Engineer: The target is SdhE, an FAD assembly factor, and the binder is a nanobody, numbered sequentially along its chain.

Target sequence: MTGLILSSAELDPRRRRILFRCWHRGIREMDLILGQFAEAEIAQMDEATLDELERIMSEEDQDLVKYITGASPVPAHLQTPLFERIAACRPDFSPVTLEGLGRSE

Starting nanobody: DVQLVESGGGVVQPGGSLRLSCVASGYIEDFEVMGWYRQAPGKEREKVAHIDLYAHARYADSAKGRFTISRDESKNTVYLQMNSLRPEDTAAYYCRAKEDYGSKKYWGQGTLVTVSS

What does the site look like?

Analyst: It spans helices and loops of the target, with a basic side around R17, R21 and R25 and an acidic stretch at E59, E60 and D61, next to S58. The structures and outcomes here all come from computation, so they are plausible but untested by measurement.

Engineer: Which direction does binding move with V33->G in CDR1 and D52->A in CDR2?

Analyst: Sharply downward, the prediction says. V33 rests against the target's S58, while D52 only grazes its E54 and S58. Both side chains shrink, and the variant finds no reliable placement. Either mutation could be responsible, and the starting design remains the running best.

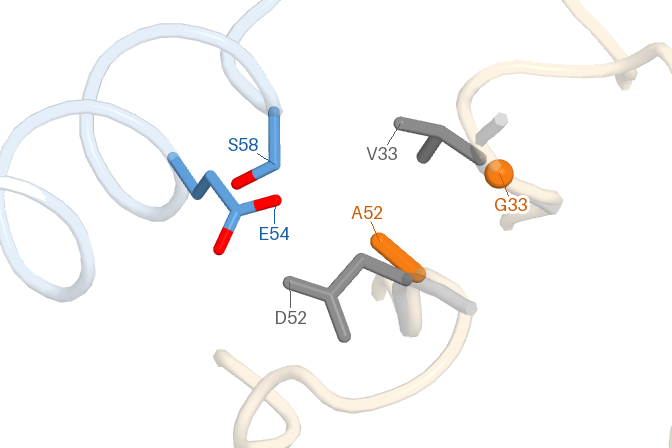
V33->G and D52->A overlaid on the earlier pose near target E54 and S58, with old side chains gray, new ones orange and target residues blue. Each close-up shows one of several predicted models, with close polar atoms joined by dashes; the description keeps to bonds found in a majority of the models.

Engineer: Is the variant with K98->R and Y101->F, both in CDR3, a stronger binder than the running best?

Analyst: No, it is predicted to be equivalent, so neither is kept. R98 stays near the target's like-charged R25 but adds hydrogen bonds to the backbone of M57 and E59. F101 keeps the tyrosine's contact with target R17 and loses F20. Salt bridges to target R25 and E59 also go, so gains and losses may cancel.

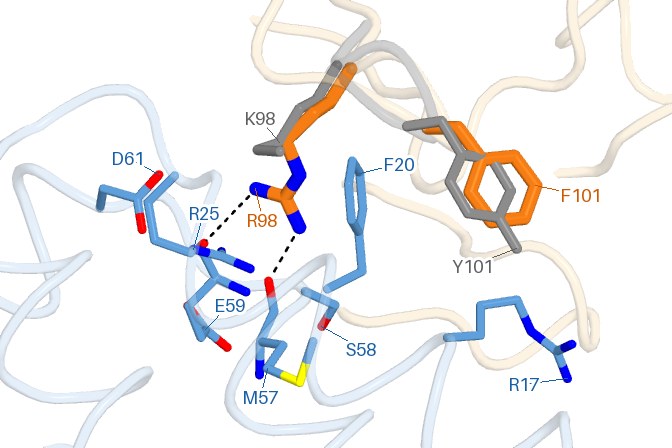
K98->R and Y101->F with target R17, F20, R25, M57 and E59.

Engineer: What would you expect Y101->D to do to binding strength?

Analyst: Probably strengthen it, making this the running best. The ring lay against the target's R17 and F20, whereas aspartate only brushes F20 and H24. Binder D30 and E32 gain salt bridges to target R17 and R21, and binder L53 reaches R17, though the D100 bridge to target R21 and the R58 bridge to target E59 lapse. A small acid may suit this basic patch and free R17 for other partners.

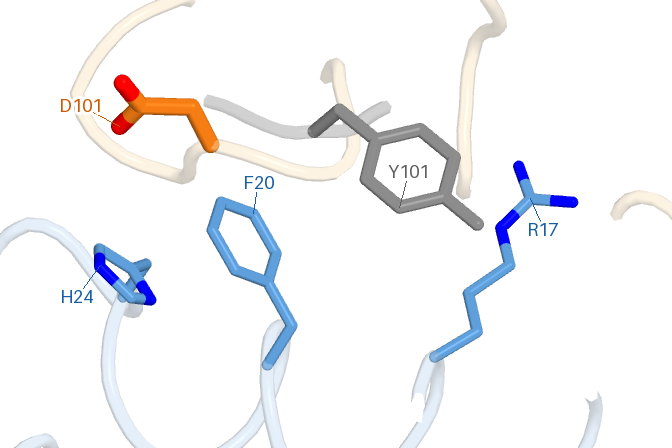
Y101->D with target R17, F20 and H24.

Engineer: Is F31->I in CDR1 likely to gain or lose affinity?

Analyst: Likely to lose it, so F31 stays. The phenylalanine has no lasting target contact, and isoleucine merely skims the target's R17. Yet binder D30 and L53 lose R17, and E32 loses its bridge to target R25. The ring may support the loop's shape.

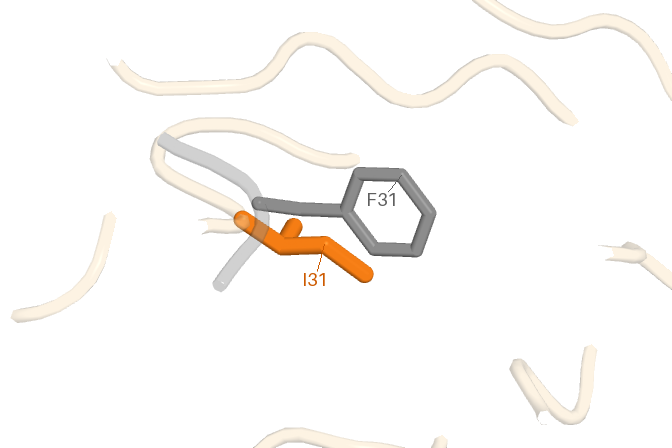
F31->I, with no target residue close enough to be drawn.

Engineer: If we introduce G102->K in CDR3, should the binder improve?

Analyst: No, expect a steep decline. The glycine makes a backbone-to-backbone hydrogen bond with the target's H24, and with lysine no dependable complex emerges. A side chain may crowd this close approach or restrict the backbone.

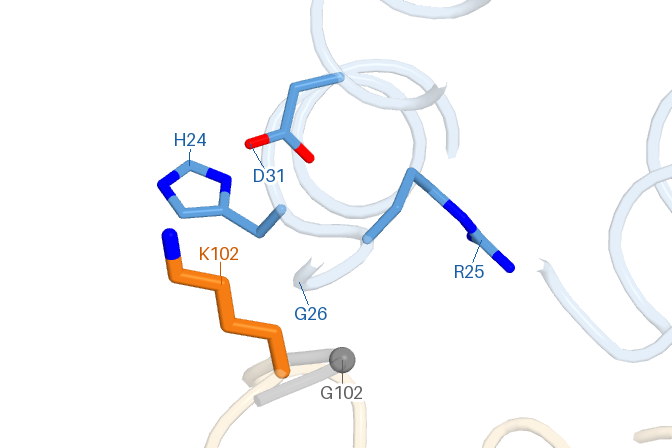
G102->K with target H24, R25, G26 and D31.

Engineer: Does binding rise after V33->E together with Y54->N in CDR2?

Analyst: No, predicted binding falls heavily. V33 sat against the target's S58 and Y54 against its E54, and the variant has no trustworthy pose. Adding an acid near an acidic stretch or removing the ring could each hurt.

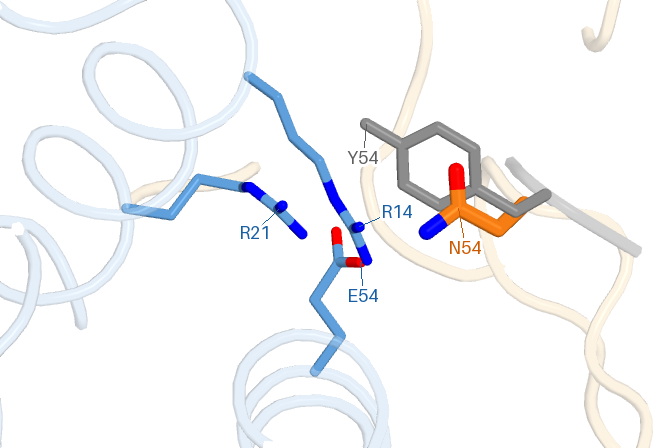
Y54->N overlaid on the earlier pose, with target R14, R21 and E54.

Engineer: Which way does binding go with H56->Y in CDR2 and S103->Y in CDR3?

Analyst: Upward in the model, and both join the running best. H56 hardly reached the target's D51, while Y56 lies against its R55. S103 only skirted the target's H24 to G26 loop, while Y103 covers G26 and D31 and hydrogen-bonds to D31. Binder D101 also settles against target F20. The larger rings plausibly fill unused space, though their shares cannot be separated.

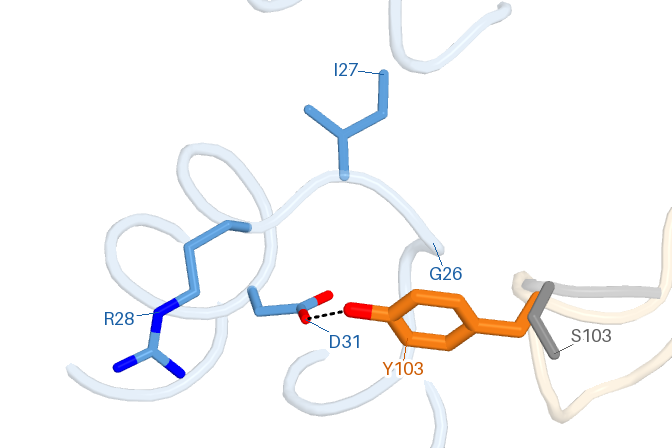
S103->Y with target G26, I27, R28 and D31.

Engineer: Does the variant with V33->A and Y103->F bind more strongly than the running best?

Analyst: No, it is modelled as much weaker. A33 still meets the target's S58. F103 keeps target G26 but, lacking a hydroxyl, loses D31. Binder D100 and D101 also slip off target F20. The missing hydrogen bond is a reasonable suspect, but so is the smaller residue at 33.

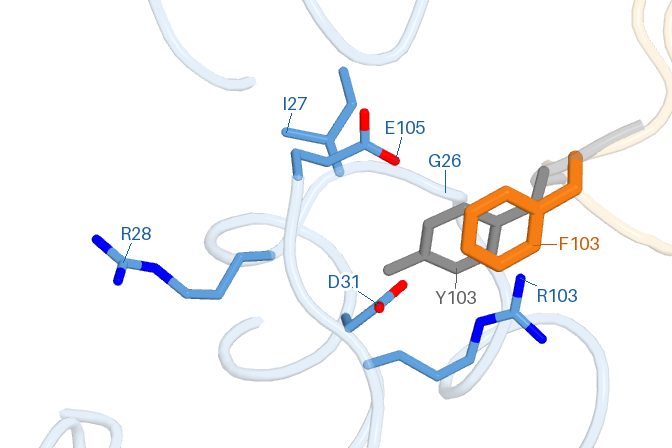
Y103->F with target G26, I27, R28 and D31.

Engineer: What do you expect from G102->Q?

Analyst: Probably much weaker binding. The glycine's backbone bond to the target's H24 gives way to an uncertain pose. Glutamine is neutral, which suggests that lysine's charge was not the whole problem and that this position needs glycine's size or flexibility.

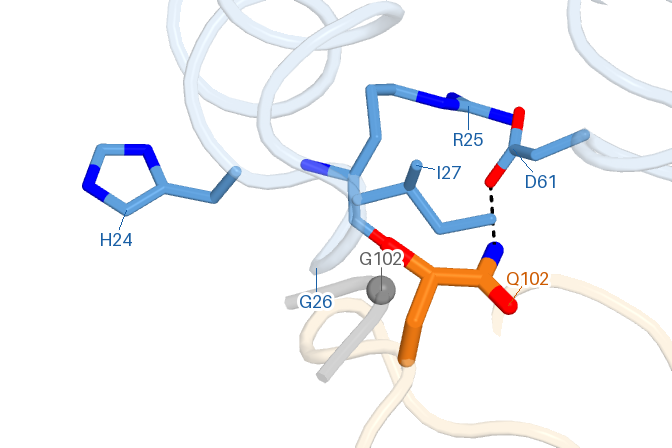
G102->Q with target H24, R25, G26 and I27.

Engineer: Assess whether E32->D in CDR1, with D52->N, gains or loses affinity.

Analyst: It likely gains, and both enter the running best. The shorter D32 keeps its contact and salt bridge with the target's R21 but gives up R25. D52 had no stable partner, and N52 lightly touches target E54. Binder D101 loosens from target F20. The contacts do not explain the gain, though removing a negative charge near E54 may ease repulsion.

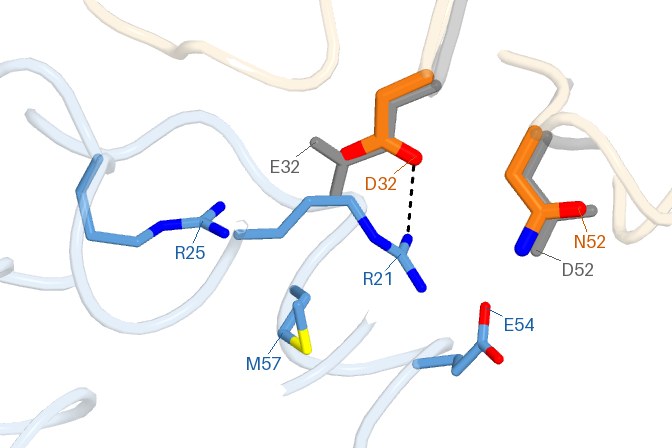
E32->D and D52->N with target R21, R25, E54 and M57.

Engineer: Should we expect improvement from V33->L with K104->R in CDR3?

Analyst: No, expect a large decline. V33 sits against the target's S58, K104 has no regular partner, and the variant cannot be placed with confidence. Leucine may fit poorly, though the arginine is not ruled out.

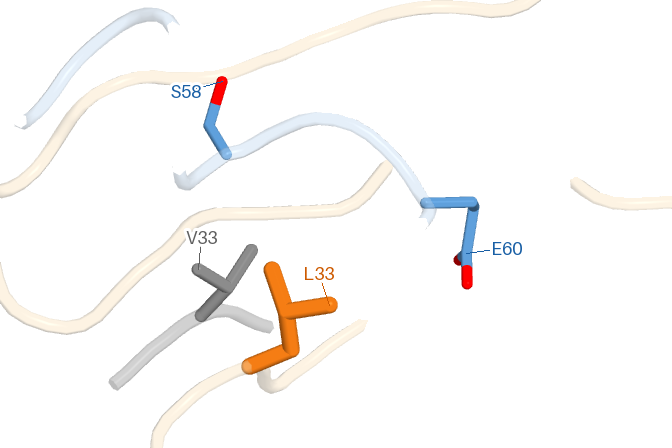
V33->L with target S58 and E60.

Engineer: Determine whether binding rises after D101->T and G102->R.

Analyst: No, computed binding drops sharply. D101 lightly touched the target's F20 and H24, and G102 bonded to the H24 backbone. No credible pose remains. That fits the other glycine replacements, although losing the acid may contribute.

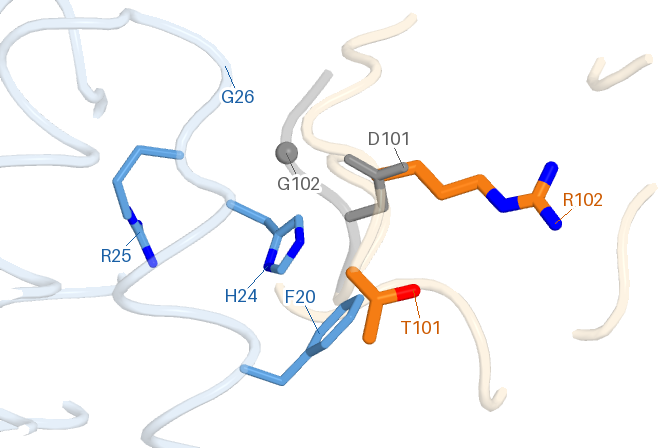
D101->T and G102->R overlaid on the earlier pose, with target F20, H24, R25 and G26.

Engineer: Where does binding move with V33->L and, in CDR3, D100->E?

Analyst: Far downward, by prediction. L33 still meets the target's S58. D100 nestled against target R17, F20 and R21, while E100 keeps the R17 salt bridge and R21 contact but loses F20. Binder H50 loses its hydrogen bond to target S58, and framework K47 its bridge to target E59. Either longer side chain may push the surfaces apart.

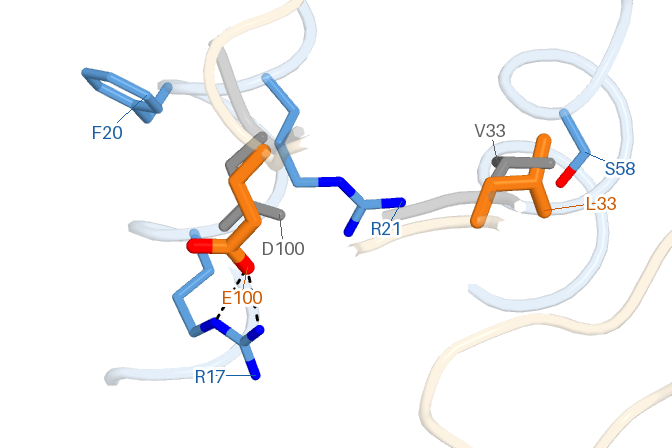
D100->E and V33->L with target R17, F20, R21 and S58.

Engineer: Is the variant combining V33->L and K98->R stronger than the running best?

Analyst: No, it is predicted to be far weaker. In the running best, V33 contacts the target's S58, while K98 hydrogen-bonds to its M57 backbone and forms a salt bridge with D61. With both enlarged, the binder's placement is unresolved, perhaps through crowding.

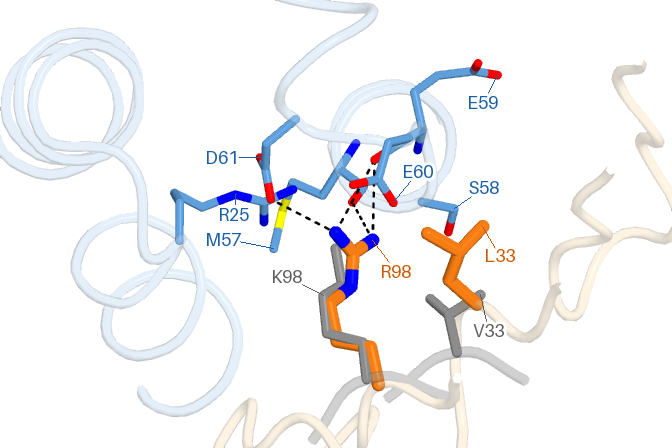
K98->R and V33->L with target R25, M57, S58 and D61.

Engineer: What would K98->R with G102->N do to binding?

Analyst: Probably weaken it greatly. R98 keeps the bond to the target's M57 but loses D61, and N102 loses the H24 backbone bond. The pose shifts, with binder Y103 reaching target R21 and R25 while binder D32 lets go of R21. Both mutations remove a contact, so either may matter.

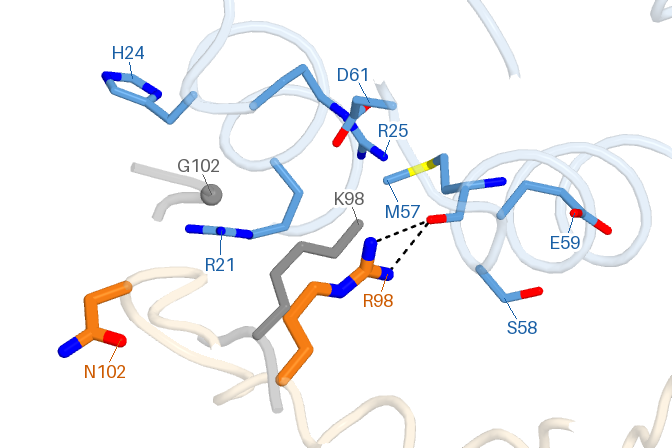
K98->R and G102->N with target R21, H24, R25, M57 and D61.

Engineer: Is K98->R alone likely to gain or lose affinity?

Analyst: Likely to lose a great deal. Arginine retains the target's M57 backbone and stays near its R25, but the D61 bridge disappears. Binder D32 again loses target R21, and D100 loses target F20. The bulkier group seems to disturb its neighbours. It was tolerated alongside Y101->F in the starting design, so its cost appears to depend on context.

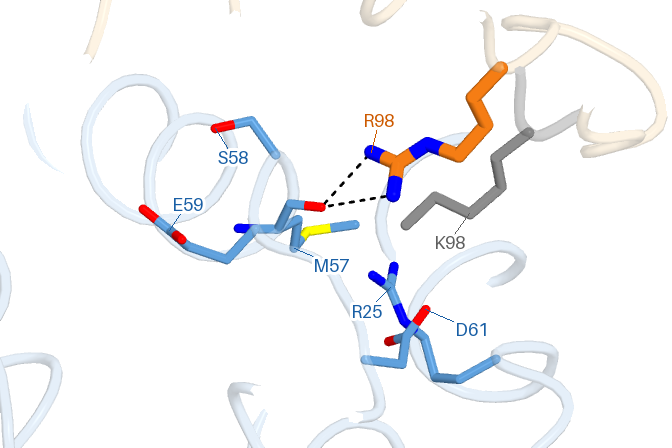
K98->R with target R25, M57, S58, E59 and D61.

Engineer: If we introduce L53->K in CDR2 with K98->R, should the binder improve?

Analyst: No, a large decline is expected. L53 grazed the target's R17 and R21, whereas K53 grazes its S58. R98 now bridges to target E60 as well as D61, but the pose moves, pulling binder D32 off target R21 and V33 off target S58. Extra salt bridges apparently cannot make up for that displacement.

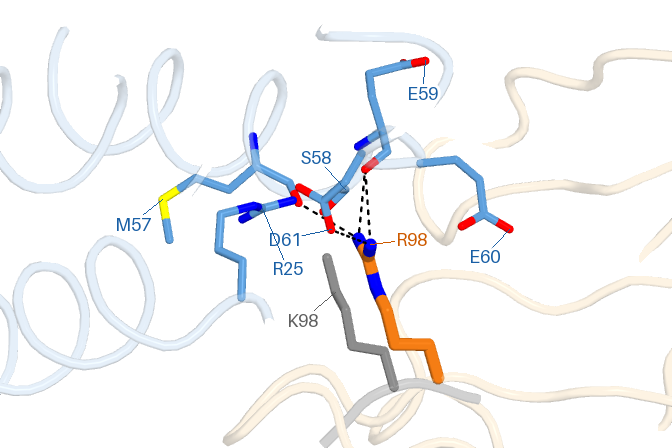
K98->R with target R25, M57, E59, E60 and D61.

Engineer: Does binding rise after Y56->H and D101->Y, which restore two starting residues?

Analyst: No, it falls steeply in the model. H56 still contacts the target's R55, and Y101 regains its R17 and F20. However, binder D100 loses target R17, K98 loses target D61, and N52 replaces H50 in bonding to target S58. The ring at 101 may compete for R17, though the histidine could share the blame.

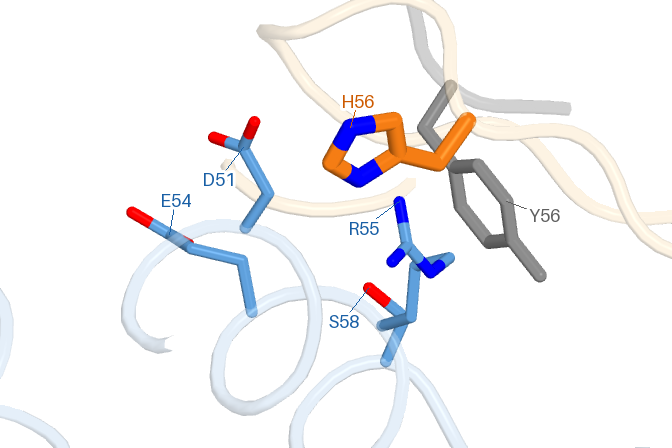
Y56->H with target D51, E54, R55 and S58.

Engineer: Which direction does binding move with Y54->F?

Analyst: Strongly downward, as predicted by the model. The tyrosine lies against the target's E54, and with phenylalanine there is no convincing pose. Only the hydroxyl is removed, so it probably matters in these polar surroundings. It hydrogen-bonds to E54 in the starting design, although that bond is not evident in the running best.

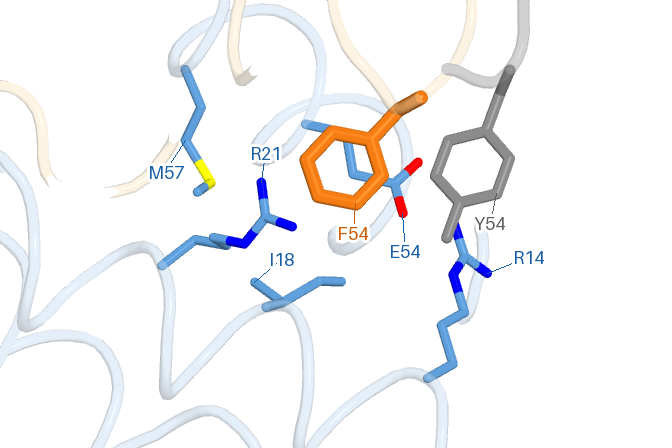
Y54->F with target R14, I18, R21, E54 and M57.

Engineer: Which design is best overall?

Analyst: The one carrying E32->D, D52->N, H56->Y, Y101->D and S103->Y. It is predicted to bind far better than the start, with a confidently modelled interface.

Final nanobody: DVQLVESGGGVVQPGGSLRLSCVASGYIEDFDVMGWYRQAPGKEREKVAHINLYAYARYADSAKGRFTISRDESKNTVYLQMNSLRPEDTAAYYCRAKEDDGYKKYWGQGTLVTVSS

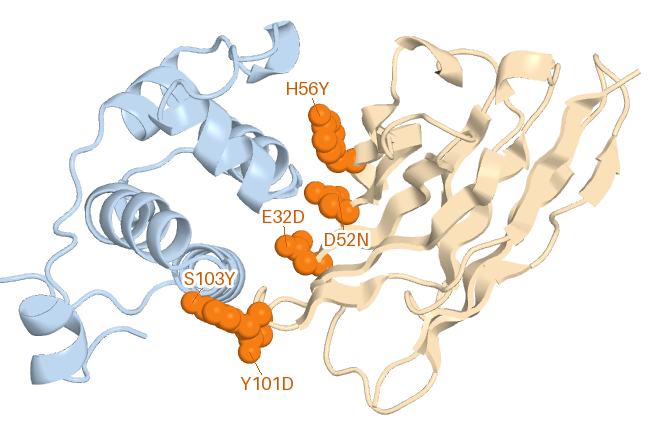
The final complex, with the target pale blue, the binder pale orange and side chains that differ from the start as orange spheres.

Engineer: What does this target want from a binder?

Analyst: The predictions favor short acids facing its basic patch, with binder D30 and D100 pairing with target R17, D32 with target R21, and D101 alongside. The target's acidic stretch takes basic partners: binder K47 for E59, R96 for E60, and K98 and K105 for D61. Binder Y37 also hydrogen-bonds to target E60, and V33 and H50 hold target S58.

They also favor tyrosines, with Y54 against target E54, Y56 against target R55 and Y103 bonding to target D31. Binder G102 allows the backbone bond to target H24, and F31 appears to support CDR1.

They argue against any side chain at binder position 102, arginine at 98 in this setting, and removing the hydroxyl at 54 or possibly 103. V33 is safest left alone, since every variant replacing it fares much worse in the model, though always alongside another mutation.